The target is a universal stress protein from Pseudomonadota.

Target sequence: MYKDILVTIDFDHDESWSKALPAAIREAKIDGARLHILTVVPTVGMSMVGQFFPKGYEKKVLATYNDRLHEFVAANVPSDIKVQHIVGQGTVYEVILQIAEKTNCDLIVMGAHRPELKDYLLGPNAARVVRHANCSVLVVRD

Starting minibinder sequence: HRPLTKDEAADLFLREAAKFVAAAKRKLGPGEVPMLFSLKDGILEVRVGRFVMRMHARTGELEYS

Modelled complex:
Amino acid sequence: MYKDILVTIDFDHDESWSKALPAAIREAKIDGARLHILTVVPTVGMSMVGQFFPKGYEKKVLATYNDRLHEFVAANVPSDIKVQHIVGQGTVYEVILQIAEKTNCDLIVMGAHRPELKDYLLGPNAARVVRHANCSVLVVRD
Amino acid sequence: HRPLTKDEAADLFLREAAKFVAAAKRKLGPGEVPMLFSLKDGILEVRVGRFVMRMHARTGELEYS
């Protein structure tokens, strides 16, 4: 059914992917979908890097995220799944929506749970993605 | 009278979805059940296990199954 599935990984918060990534893998196996695996570098962090570090250090930060994402995928995703590695920069929910559109994803898989927000149905990024996405969104709580 | 805007529909849908998910989880018992959100042909949908809520985006009319 699904052809192109987007899943997001926040390396600083394992709960963002600990249940969402296995769910995305399961969906990809059903119909042989490609996984688009996205990690986002926040703009605020990148602006601080540019102000306090040597010129060109932003490229090193992005390259480090890219290497980390490749290592993560090698360790956590079966090798028979087609994977596109994506490093985005910006506001998390906006990058998710932009990438989903550009890659023609027909499913976005996200974790919804944050420890501090246990009474909320959706975390702030998931709520914004559900509100604005033009494709299905699978929200997997931790 | 007039159709809901996109923002009004989303606001109403998410408010009703929260009530629906709470009720569905009470019937499903303990455990984590994914929420599948979709939009097709002007119908907003959320599925939790066997339970489904649909809302007509233009009118706000709700259906449950």

All structures and effects described here come from computed models of the complex, and none has been measured.

The first variant changes M to F at position 35, in the binder's first strand. The methionine rests against target L121, V139 and R141, and its backbone hydrogen-bonds with that of V139. The replacement is predicted to be severely damaging. No reliable binding pose emerges, perhaps because a rigid ring fits here less readily than a flexible chain. The starting sequence remains the working design, on which the next variant is built.

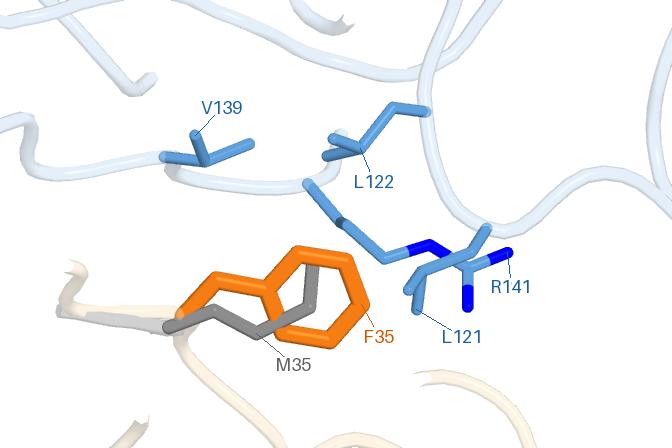
M to F at position 35, overlaid on the earlier pose, with the old side chain gray, the new one orange, and target L121, L122, V139 and R141 blue. In every panel, a dashed line is a polar contact in that particular model; the text counts only contacts that most of the models share.

In the binder's first helix, D11 forms a salt bridge with target R131. Changing D to V at position 11 is predicted to be highly damaging, and the binder's placement becomes uncertain. Valine is nonpolar and branches close to the backbone, so it may suit neither the charged neighbor nor the helix.

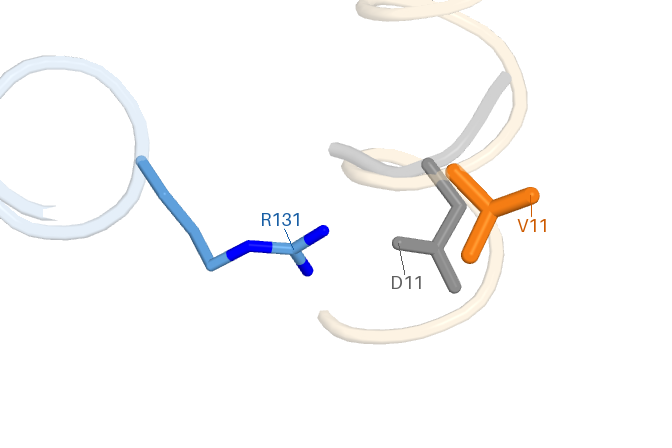
D to V at position 11, overlaid on the earlier pose beside target R131.

Next comes A to T at position 18, where the alanine only grazes target L121. Severe damage is predicted, with no dependable pose. Threonine's extra bulk or weaker preference for helices could be responsible.

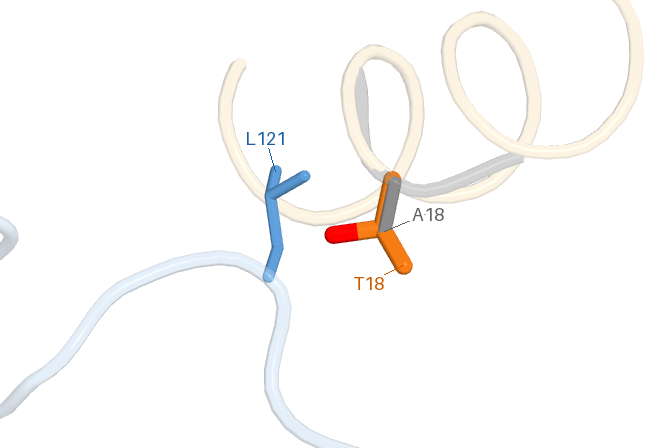
A to T at position 18, overlaid on the earlier pose beside target L121.

The binder's loop residue E32 lies against target R141 and D142. Replacing E with R at position 32 is predicted to be damaging. The arginine keeps both neighbors and adds a hydrogen bond to the D142 backbone, so the contacts do not explain the setback.

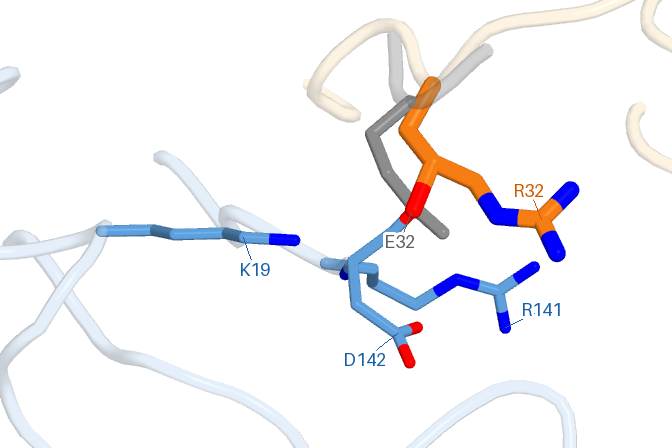
E to R at position 32, with target K19, R141 and D142.

Another variant removes the same glutamate from beside target R141 and D142, changing E to P at position 32. This is predicted to be strongly advantageous. The proline meets target K19, while binder K25 gains a hydrogen bond to the backbone of target D142. Proline restricts backbone motion and may hold the loop in a helpful shape. P32 enters the working design.

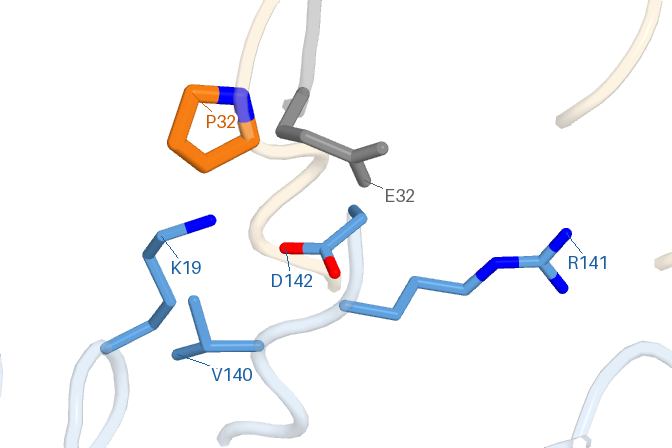
E to P at position 32, with target K19, V140, R141 and D142.

Binder D7, in the first helix, makes a salt bridge with target R131. The change from D to W at position 7 is predicted to be very damaging, leaving no trustworthy model of the complex. The lost charge pairing, the large ring or both may be to blame.

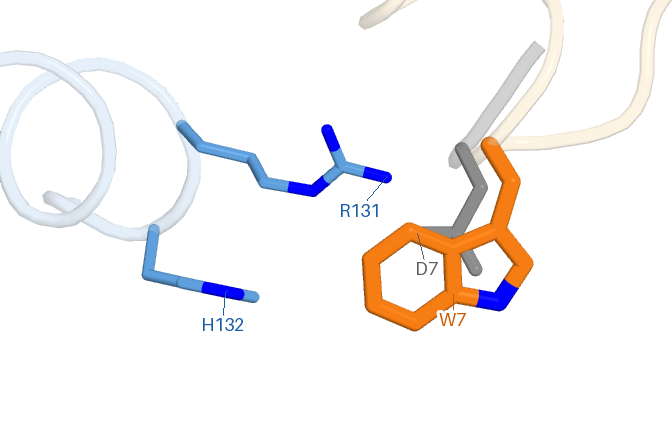
D to W at position 7, overlaid on the earlier pose beside target R131 and H132.

In the first strand, binder F37 nestles among target L122, V130 and V139 and shares a backbone hydrogen bond with V137. Changing F to W at position 37 is predicted to be severely damaging. The binder cannot be placed reliably, which suggests that this hydrophobic patch lacks room for the larger ring.

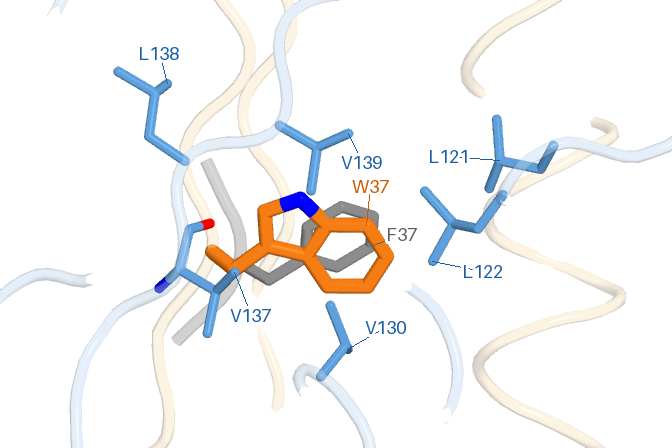
F to W at position 37, overlaid on the earlier pose among target L121, L122, V130, V137, L138 and V139.

The next replacement is P to Y at position 34, where the proline only brushes target L138, V139 and V140. It is predicted to be advantageous. The tyrosine settles against target A23 and V140, and binder M35 now reaches target L122, although binder K25 loses its hydrogen bond to target D142. The ring probably fills space that proline left empty, and tyrosine generally suits strands better. The working design now carries P32 and Y34.

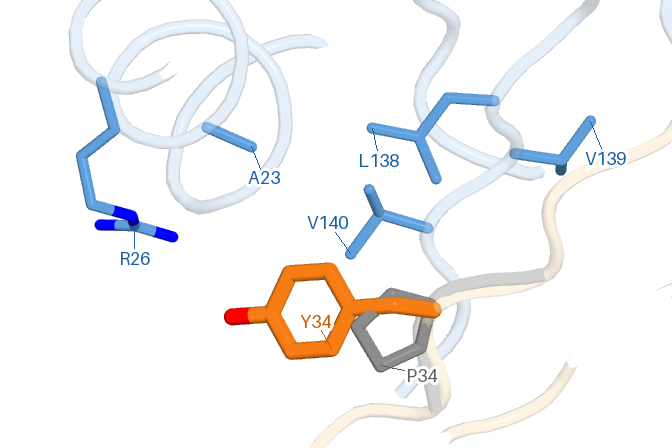
P to Y at position 34, with target A23, R26, L138, V139 and V140.

Binder A57 sits in a loop with no lasting target contact. Changing A to R at position 57 is predicted to be tolerated, but brings no gain and is not kept. The arginine also finds no steady partner, probably because it is too far away.

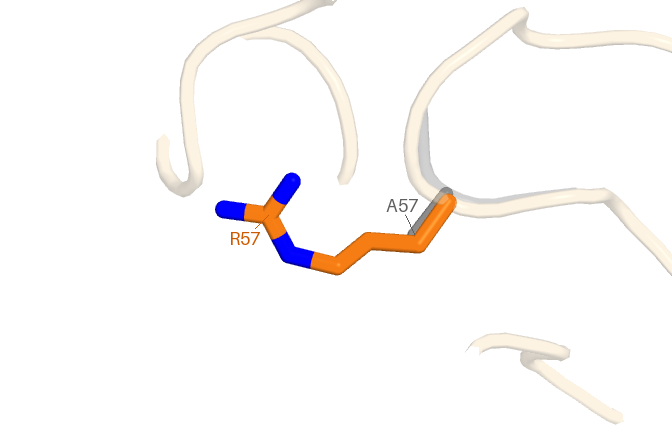
A to R at position 57, with no target residue close enough to show.

Back in the first helix, binder A17 lightly touches target L121. The prediction for A to W at position 17 is severe damage. No convincing pose remains, possibly because tryptophan crowds the space between helix and target.

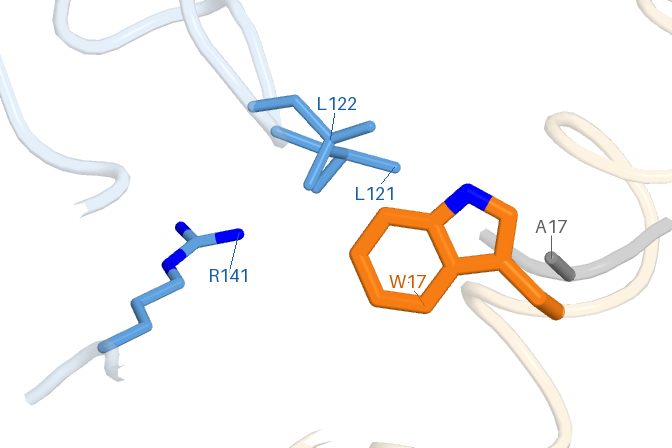
A to W at position 17, with target L121, L122 and R141.

A further variant changes A to M at position 57, the loop site lacking a steady partner. The effect is predicted to be neutral, and alanine stays. Methionine makes no lasting contact either, suggesting that neither charge nor hydrophobicity matters much here.

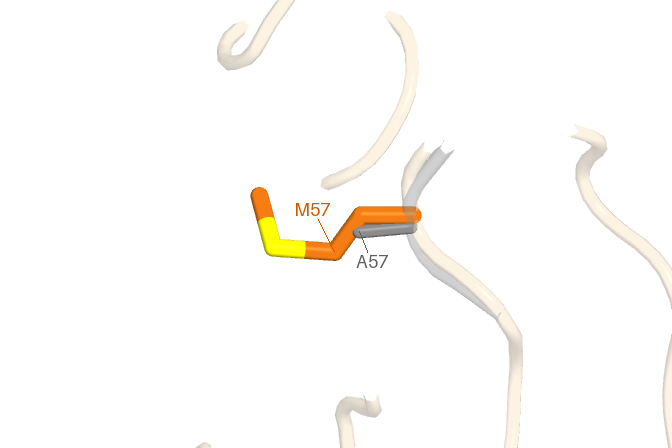
A to M at position 57, with no target residue nearby.

Changing A to V at position 17 revisits the alanine that skims target L121. This replacement is predicted to be tolerated, with no advantage to carry forward. Valine touches L121 just as lightly, so the site seems to accept a modest increase in size, though not a tryptophan.

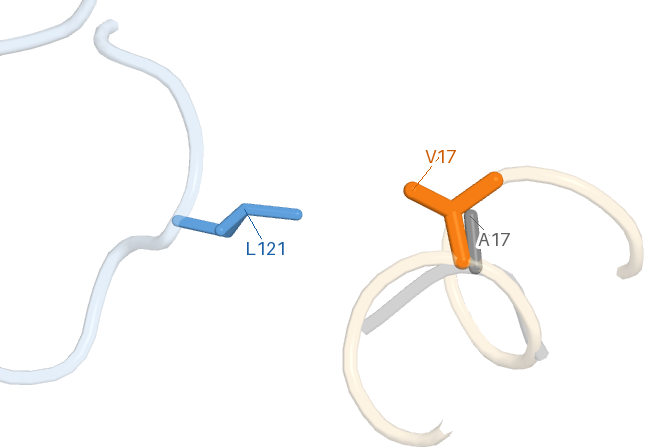
A to V at position 17, with target L121.

In the working design, M35 contacts target L121, L122 and V139 and pairs with the V139 backbone. Changing M to R at position 35 is predicted to be highly damaging, and the pose becomes unreliable. A likely reason is the cost of burying a charge among hydrophobic side chains.

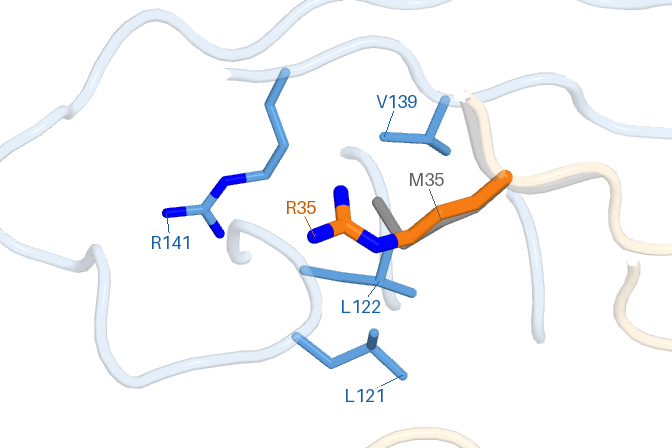
M to R at position 35, with target L121, L122, V139 and R141.

Binder V33 forms a backbone hydrogen bond with target R141. A variant with V to F at position 33 is predicted to be damaging. The bond survives and the ring leans on R141, but binder M35 loses touch with target L122. The added bulk may shift the strand away from more useful packing.

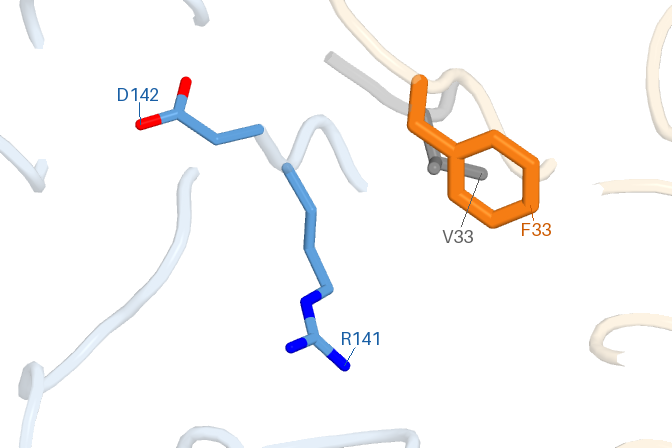
V to F at position 33, with target R141 and D142.

The replacement D to E at position 11 lengthens the acidic side chain that pairs with target R131. It is predicted to be tolerated, and the working design keeps D11. The glutamate has no steady target contact, and binder M35 no longer reaches target L122. This salt bridge therefore appears dispensable, so valine's damage may owe more to its shape or nonpolar character.

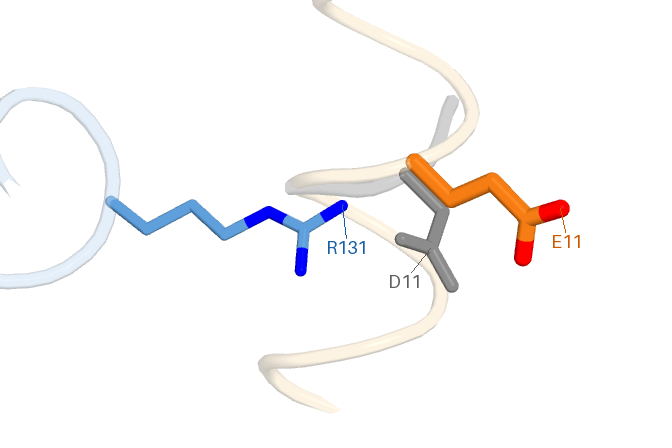
D to E at position 11, with target R131.

The change from M to F at position 35 is now made with P32 and Y34 present, where methionine lies against target L121, L122 and V139. It is predicted to be damaging. The phenylalanine keeps L121, L122 and the backbone bond, but trades packing against V139 for R141. Binder K6 gains contact with target R131 and hydrogen bonds to the backbones of R131 and A133. Meanwhile, binder A10, Y34 and F37 lose their contacts with target R131, A23 and V139, respectively. The ring seems to force a wider rearrangement, and methionine is favored in both backgrounds.

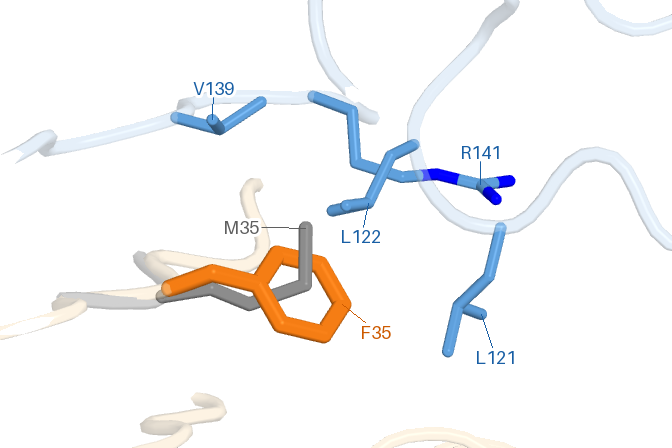
M to F at position 35, with target L121, L122, V139 and R141.

Binder A10 sits against target R131. For A to W at position 10, the predicted effect is neutral, so alanine is retained. The tryptophan reaches target V130 as well as R131, while binder M35 loses target L122. The gain and loss may cancel.

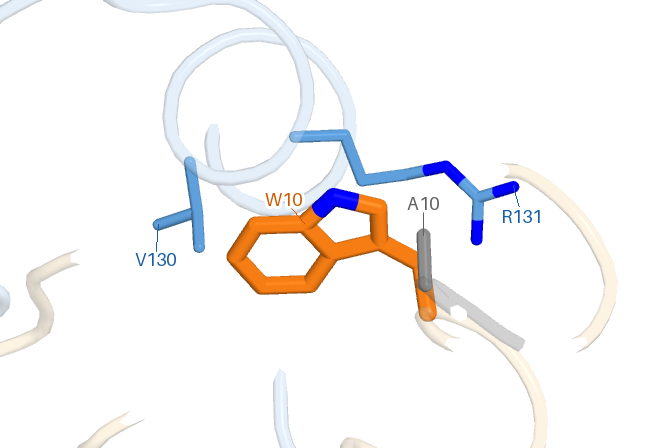
A to W at position 10, with target V130 and R131.

In the binder's second strand, I43 has no persistent target contact. Changing I to Y at position 43 is predicted to be tolerated without benefit, and is not adopted. The tyrosine also stays clear of the target, which probably explains the lack of effect.

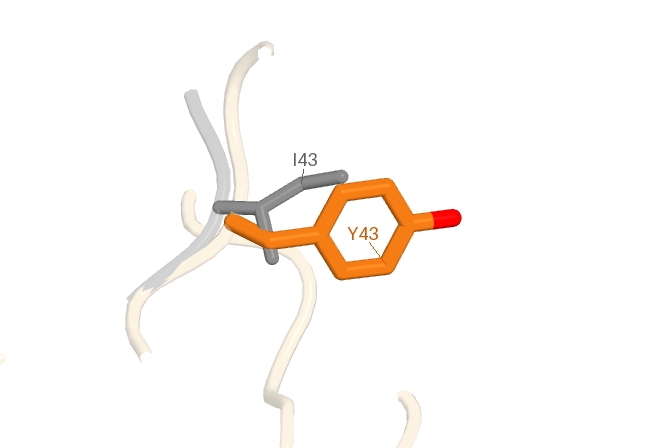
I to Y at position 43, with no target residue near enough to draw.

The best design overall combines E to P at position 32 with P to Y at position 34. It is predicted to be far better than the start, and its interface is modelled with confidence.

Final sequence: HRPLTKDEAADLFLREAAKFVAAAKRKLGPGPVYMLFSLKDGILEVRVGRFVMRMHARTGELEYS

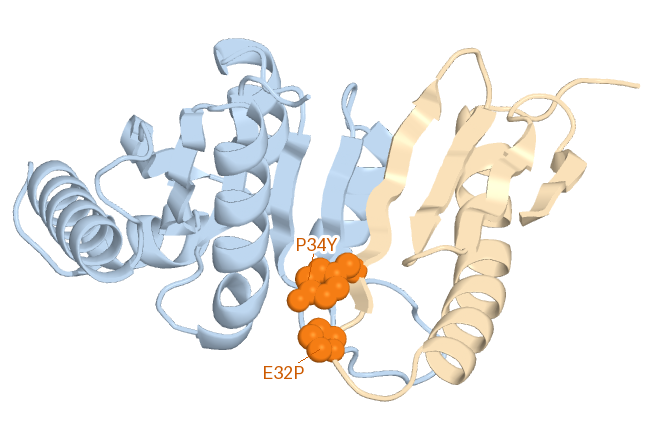
The whole final complex, with the target pale blue, the binder pale orange, and the changed side chains P32 and Y34 as orange spheres.

Against this target, the predictions favor a binder strand whose backbone at positions 33, 35 and 37 pairs with target R141, V139 and V137. Along that strand they prefer a compact valine at 33, tyrosine at 34 against target A23 and V140, flexible methionine at 35 against L121, L122 and V139, and phenylalanine at 37 against L122, V130 and V139. Proline is the preferred lead-in at position 32. Binder L36 and V21 add hydrophobic contact with target L138 and L121, respectively, though neither is varied here.

On the helix, the predictions support acidic residues at 7 and 11 near target R131, and small residues at 17 and 18 near target L121. Positions 10, 43 and 57 accept the replacements tried without improving. The choices to avoid are tryptophan at 7, 17 or 37, valine at 11, threonine at 18, arginine at 32 or 35, and phenylalanine at 33 or 35.